# Mutational analysis of a minibinder against an IrrE N-terminal-like domain-containing protein

The target is an IrrE N-terminal-like domain-containing protein from Candidatus Saccharibacteria.

Target sequence: MTSLIDRLRHDYPQFVFCPGQTAHWAPDGRTIYYDRDDLTTLHELGHALLGHDTYRQDAELLQIERQAWLKAQQIAPHYGLSISDEVIEQALDSYRDWLHARSICPKCGQTGWQSRVDLTYTCPNCGSHWTANSAKRTTLRRYLVNRSKDQ

Starting binder sequence: MKKKGLLKFLKEILKEVSSFNSEKKLEEAFFKFITAAYGIDGKSKKYRRSVDSVLQKFEDYPSPSSEEERIKALKSILSELLKLLIKYLNR

This is the structural model for those sequences.
Amino acid sequence: MTSLIDRLRHDYPQFVFCPGQTAHWAPDGRTIYYDRDDLTTLHELGHALLGHDTYRQDAELLQIERQAWLKAQQIAPHYGLSISDEVIEQALDSYRDWLHARSICPKCGQTGWQSRVDLTYTCPNCGSHWTANSAKRTTLRRYLVNRSKDQ
Amino acid sequence: MKKKGLLKFLKEILKEVSSFNSEKKLEEAFFKFITAAYGIDGKSKKYRRSVDSVLQKFEDYPSPSSEEERIKALKSILSELLKLLIKYLNR
């Protein structure tokens, strides 16, 4: 029985497929790192086919992840696999939780928004500005920014 | 001087959406408020899926051919987002 990876290498010779501890797409080397989960492997192929690279604003990450899952869902039947909408929603929930936590004002607890231009968060209730650490996998830290609050 | 909360800004922007004439500014506004949308309610799956539906419409809009059509589509999408946010903030 031909493995999924063998089939993917045949169908997508433009990409390098390497085993990894976690599945991810590495655009610099056009490399798909795969794990034992066929669905996450297809998800990373989705990133590769869509040419995903970097993002700037936090909401763009959710958009990128959503598109990669939708692409994988489109491809999966060719390989005898299926990706349900519920699998996609569960995978995206962690990114939604991440966005929610980052948007909460560290001073007053109300919802803020992020500028696409300078990437800082602003609370419209109290006027605070903050940035947040970049890594989804680390403890969330928010750093108040010294700015005028008279606007 | 402190500004009032998100609800006041959303209502003000909703009144002004029809006068926007820049695709870039409409996209900037959309991403600003989609970030806020995901911050409003961390637990409601129904709300989150409503926000996702608006994001999907934004992702699909680049298909139209003319700048005028893209601007009209973006105005509609941004208005839908603002109305969704106003609805949930008032519940």

All structures and binding effects described here come from computation, and none has been measured.

1. The first mutant carries K3→F, in a loop near the binder's N-terminus, where the lysine only grazes target N125. The mutation is predicted to be neutral, so the starting design remains the incumbent, the best design so far. The phenylalanine brushes target Q110 and T111. Neither side chain appears to engage the target enough for the exchange to matter.

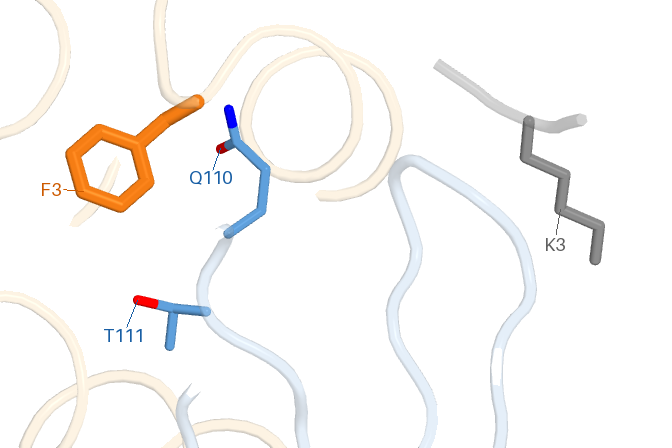
K3→F beside target Q110 and T111, with the old side chain in gray, the new one in orange and target residues in blue. Only one of the repeated predictions is pictured each time, with dashes for its possible hydrogen bonds; the text follows the consensus of the predictions, so the two can differ.

2. F31→V alters a helix 2 residue that lies against target Q57, E60 and R116 and makes a backbone hydrogen bond to Q57. The predicted effect is strongly negative, and F31 is retained. The mutant cannot be placed on the target with confidence. Valine is probably too short to cover the surface that an aromatic ring spans, and its β-branching is also less suited to a helix.

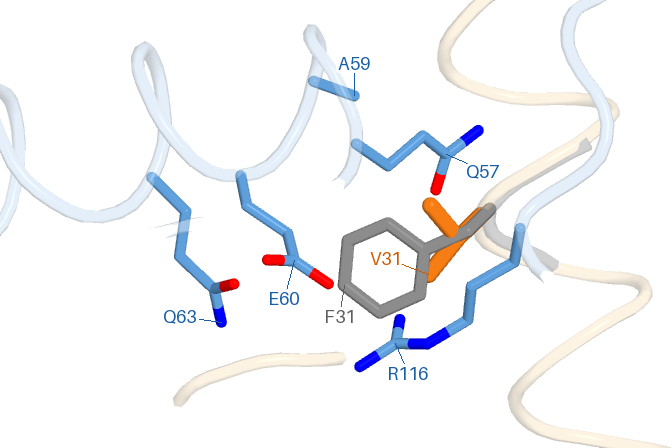
F31→V with target Q57, A59, E60, Q63 and R116.

3. In the loop after helix 2, I40→F replaces an isoleucine that rests on target T111. This is predicted to impair binding and is not kept. No reliable model of the complex emerges, but a rigid ring may fit poorly in the space that isoleucine occupies.

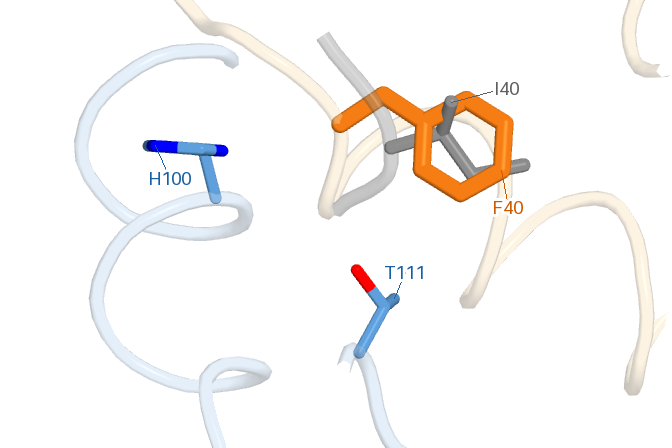
I40→F near target H100 and T111.

4. K32→T changes a helix 2 lysine that lies against target W113. The mutation is predicted to be deleterious, leaving the incumbent in place. The mutant's binding mode is uncertain. The long, flexible aliphatic stem of lysine can lie along an indole ring, a fit that threonine presumably cannot reproduce.

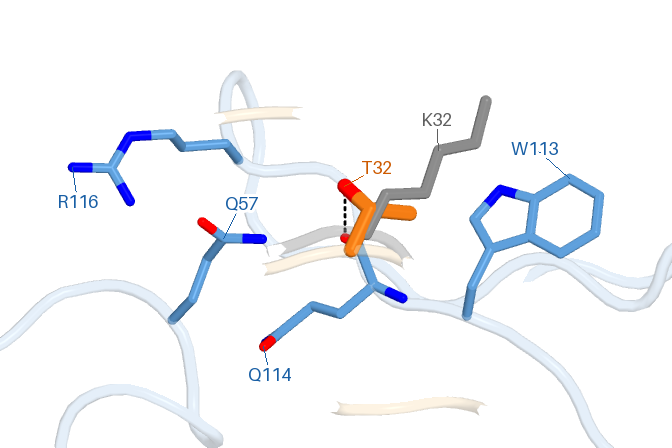
K32→T with target Q57, W113, Q114 and R116.

5. G39→A adds a methyl group at the end of helix 2, where the glycine backbone hydrogen-bonds to target H100 and T111. The predicted effect is negative, and the glycine stays. Without a dependable bound structure, the contacts offer no explanation. One possibility is that this design sits too close to the target here to accept the methyl easily.

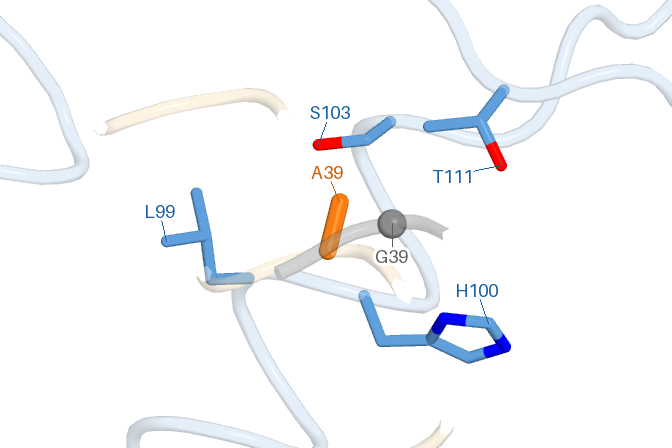
G39→A among target L99, H100, S103 and T111.

6. This mutant combines G42→Y and R48→E. The loop glycine makes only glancing contact with target D97 and H100, while R48, on helix 3, forms salt bridges with target D93 and D97 and lies against R96. The pair is predicted to impair binding severely and is discarded. No well-defined complex is obtained. Placing a glutamate opposite two aspartates is a likely cause, although its effect cannot be separated from that of the bulky tyrosine.

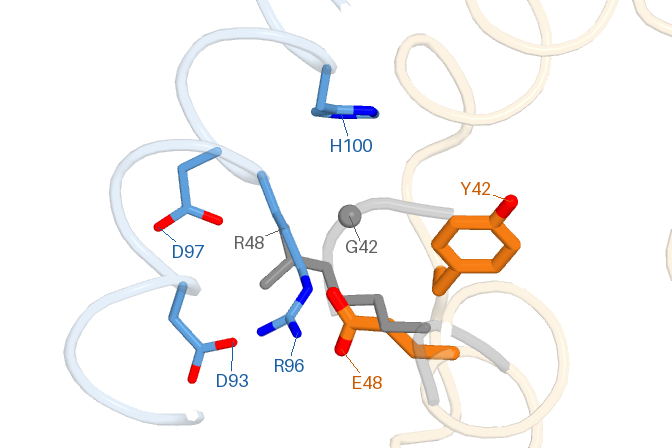
G42→Y and R48→E with target D93, R96, D97 and H100.

7. F33→W enlarges a helix 2 aromatic residue that contacts target W113. It is predicted to be strongly deleterious, so F33 is kept. The mutant has no trustworthy placement on the target. The larger ring might crowd W113 or disturb the packing of the binder's own helices.

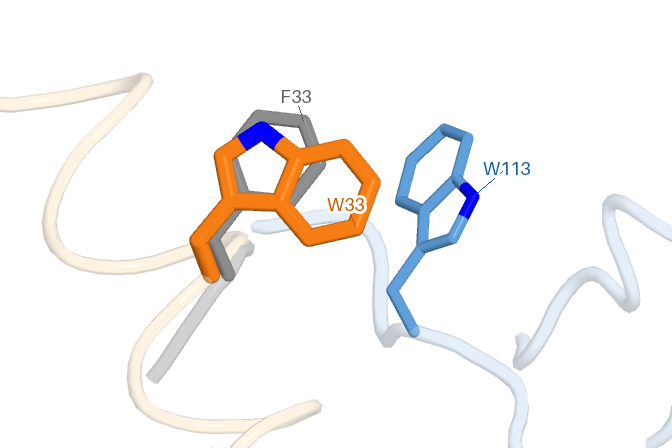
F33→W next to target W113.

8. K32→F puts an aromatic ring in place of the lysine that contacts target W113. The predicted effect is large and negative, and the incumbent is unchanged. Although a ring could in principle stack with tryptophan, no convincing bound arrangement is found. Taken with the threonine mutant, this suggests that the site depends on the flexible reach or the charge of lysine.

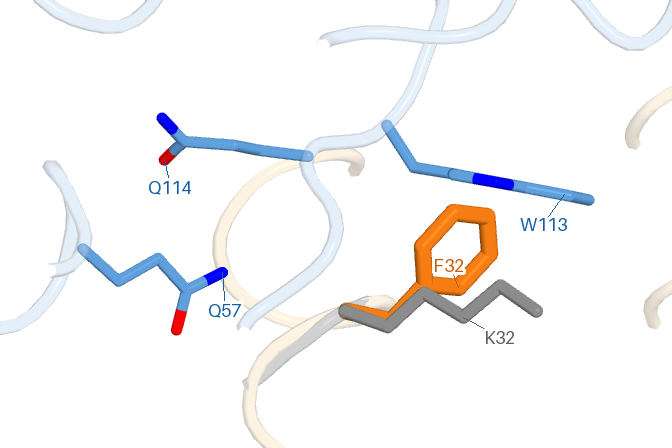
K32→F with target Q57, W113 and Q114.

9. On helix 3, L55→H replaces a leucine that scarcely reaches target R66. The mutation is predicted to improve binding, and this mutant becomes the incumbent. H55 sits against target A59 and Q63 and hydrogen-bonds to Q63. Elsewhere, binder Y38 gains contact with target A59, while binder F31 loses contact with E60. Histidine probably suits this partly polar patch because it offers both a flat packing surface and nitrogens that can pair with a glutamine amide.

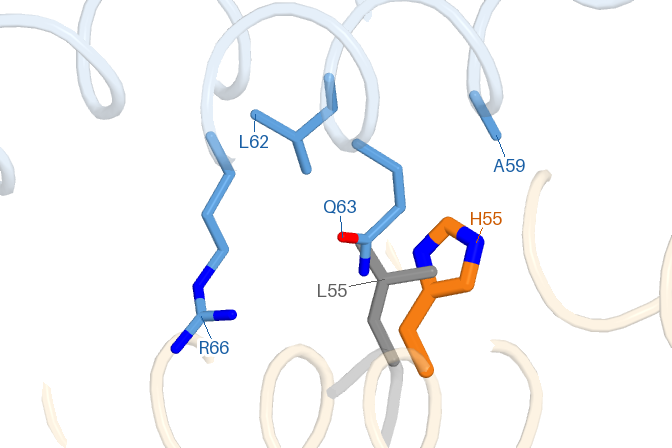
L55→H with target A59, L62, Q63 and R66.

10. G39→R introduces a long, charged side chain where the incumbent's glycine makes a backbone hydrogen bond to target H100. Binding is predicted to be greatly impaired, and the mutation is dropped. The geometry of the complex is left unresolved. Arginine is plausibly far too large for a place where the binder's backbone approaches the target so closely.

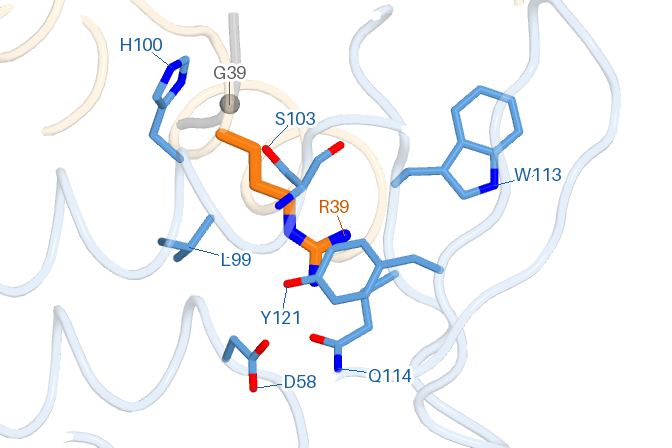
G39→R amid target residues including L99, H100, S103 and W113.

11. D41→K reverses the charge of a loop residue that lightly touches target H100. The change is predicted to be neutral and is not carried forward. K41 settles against H100, and salt bridges appear from binder K45 to target E86 and from binder D52 to target R66, while binder H55 loses contact with A59. The gains and the loss may cancel, or the new salt bridges may be too exposed to solvent to contribute much.

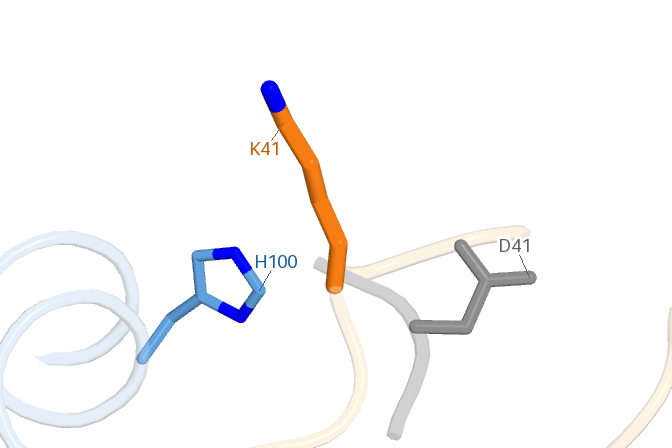
D41→K beside target H100.

12. F31→Y adds a hydroxyl to a residue that now contacts target Q57 and R116 and retains its backbone hydrogen bond to Q57. The predicted effect is positive, and Y31 joins H55 in the incumbent. Tyrosine preserves those interactions and restores contact with target E60. Binder D52 also gains a salt bridge to target R66, and binder Q56 a hydrogen bond to Q67. Unlike valine, tyrosine keeps the aromatic surface, and its polar tip likely suits the charged surroundings.

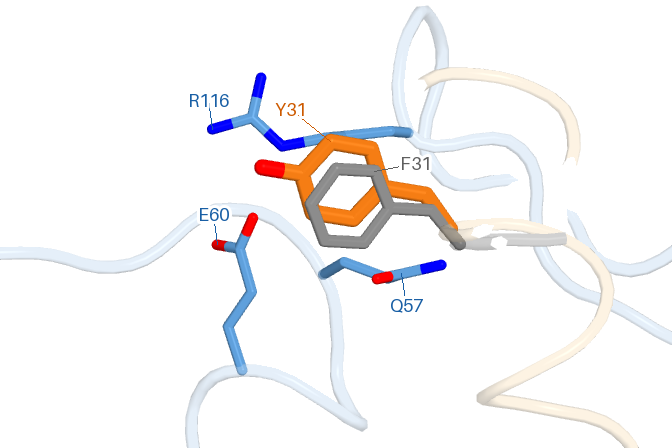
F31→Y with target Q57, E60 and R116.

13. D41→E adds a methylene to the loop aspartate that skims target H100. This is predicted to be strongly deleterious, and D41 remains. The glutamate makes fuller contact with H100, while the salt bridge between binder D52 and target R66 disappears. These changes do not readily explain so large an effect. Since lysine is tolerated here, the cause might be a negative charge extended toward acidic target residues such as D97.

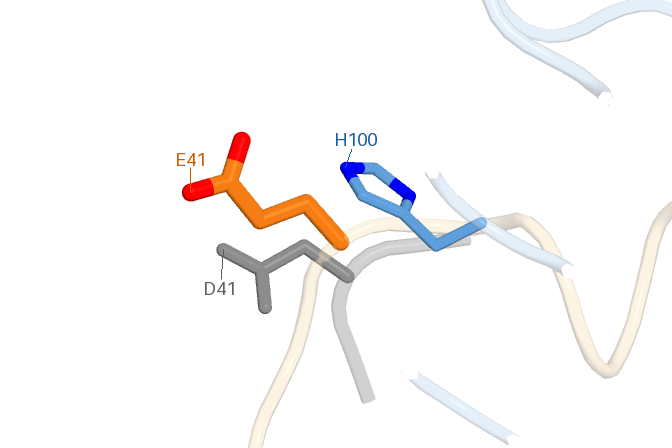
D41→E beside target H100.

14. K3→D and K45→R are introduced together. In the incumbent, the loop residue K3 just reaches target Q110, and K45, on helix 3, has no stable partner on the target. The combination is predicted to be beneficial, and both mutations are adopted. D3 hydrogen-bonds to the backbone and side chain of target T111, and R45 forms a salt bridge with target E86. Binder K43 gains a salt bridge to target D97, and binder D41 rests on H100, though near the like charge of D97. Binder Y31 loses contact with E60. Both mutations appear to give a loosely engaged position a specific polar partner, but neither can be credited alone.

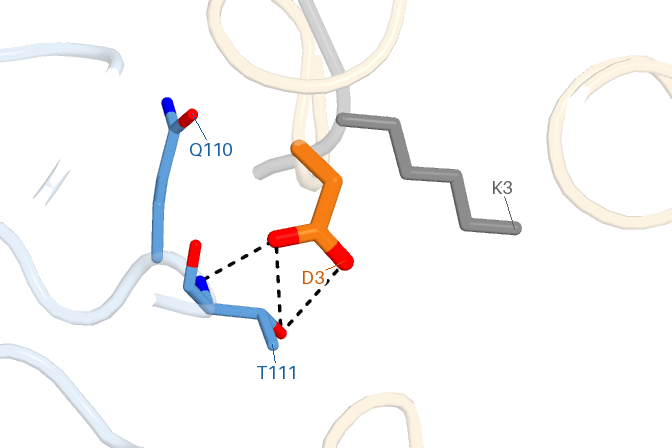
K3→D with target Q110 and T111.

15. G39→A recurs, now in a design whose glycine makes backbone hydrogen bonds to target H100 and S103. Here it is predicted to improve binding, and it enters the incumbent. A39 keeps only the bond to H100. Binder E28 gains contact with target V117, and binder R48 a salt bridge to E89. The unfavorable approach of binder D41 to target D97 is relieved, while the salt bridges from binder K43 to D97 and from binder D52 to R96 are lost. The contrast with mutant 5 suggests that the intervening mutations seat the binder differently, leaving room for a methyl group. Alanine may then also help by stabilizing the helix.

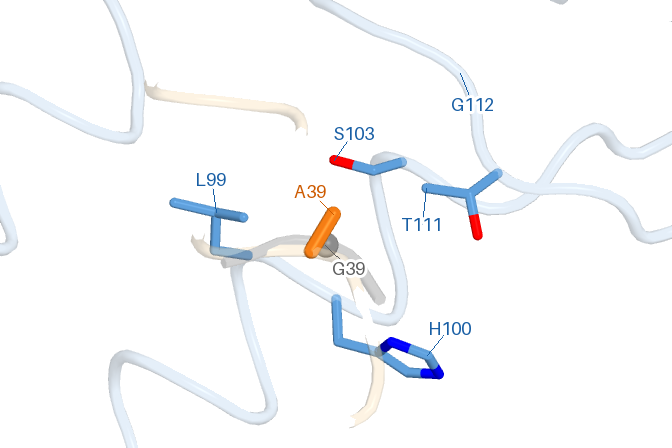
G39→A among target L99, H100, S103, T111 and G112.

16. K32→Y replaces the helix 2 lysine that still lies against target W113. The predicted effect is negative, and the lysine is retained. Y32 contacts target W113, Q114 and S115. Binder E28 loses V117 and binder R48 loses E89, while the salt bridges from binder K43 to D97 and from binder D52 to R96 return. The ring seems to push the binder back toward its previous seating, so the wider local contact may come at a cost elsewhere. Loss of the lysine's charge could also contribute.

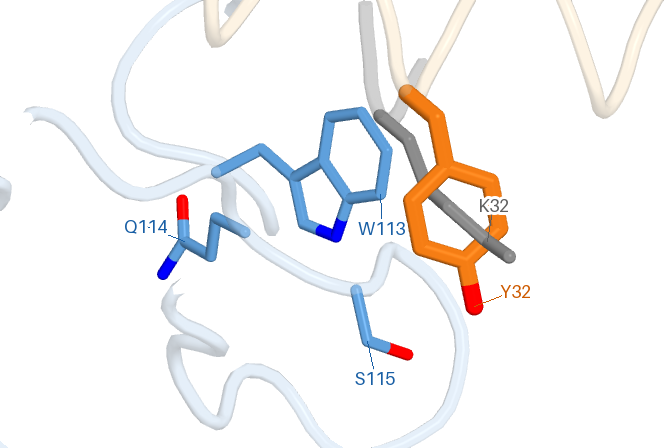
K32→Y with target W113, Q114 and S115.

The best design overall is mutant 15, which carries K3→D, F31→Y, G39→A, K45→R and L55→H. It is predicted to bind far better than the starting design, and its interface is modelled with confidence.

Final binder sequence: MKDKGLLKFLKEILKEVSSFNSEKKLEEAFYKFITAAYAIDGKSRKYRRSVDSVHQKFEDYPSPSSEEERIKALKSILSELLKLLIKYLNR

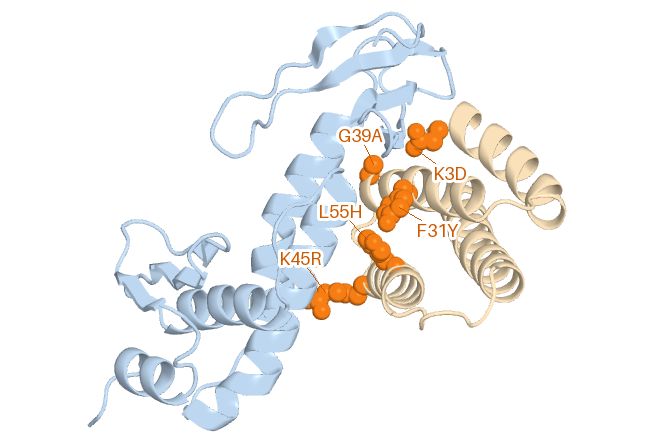
The final complex, with the target in pale blue, the binder in pale orange and the side chains that differ from the start as orange spheres.

The predictions favor a binder whose helix 2 supplies much of the packing. Position 31 prefers an aromatic ring, with tyrosine the best of those tried, against target Q57, E60 and R116. Position 32 prefers lysine against target W113, which binder L6 also contacts. Binder T35 meets target Q114, and binder Y38 covers target A59, L62 and L99, although L6, T35 and Y38 are untested by mutation. Position 39 calls for a small residue whose backbone can reach target H100, and the choice between glycine and alanine depends on the rest of the design.

Around this core, the predictions favor polar and charge complementarity. On helix 3, arginines at 45 and 48 face the target's acidic E86, E89 and D93, binder D52 pairs with target R66, and histidine at 55 fits against target A59 and Q63. Aspartate at binder position 3, favored in combination with R45, hydrogen-bonds to target T111.

The changes predicted to impair binding, and so best avoided, are valine at 31, threonine or an aromatic residue at 32, tryptophan at 33, arginine at 39, phenylalanine at 40, glutamate at 41, and glutamate at 48 together with tyrosine at 42. A larger side chain that touches more of this target does not necessarily improve predicted binding, and each mutation is best judged in the design that will carry it.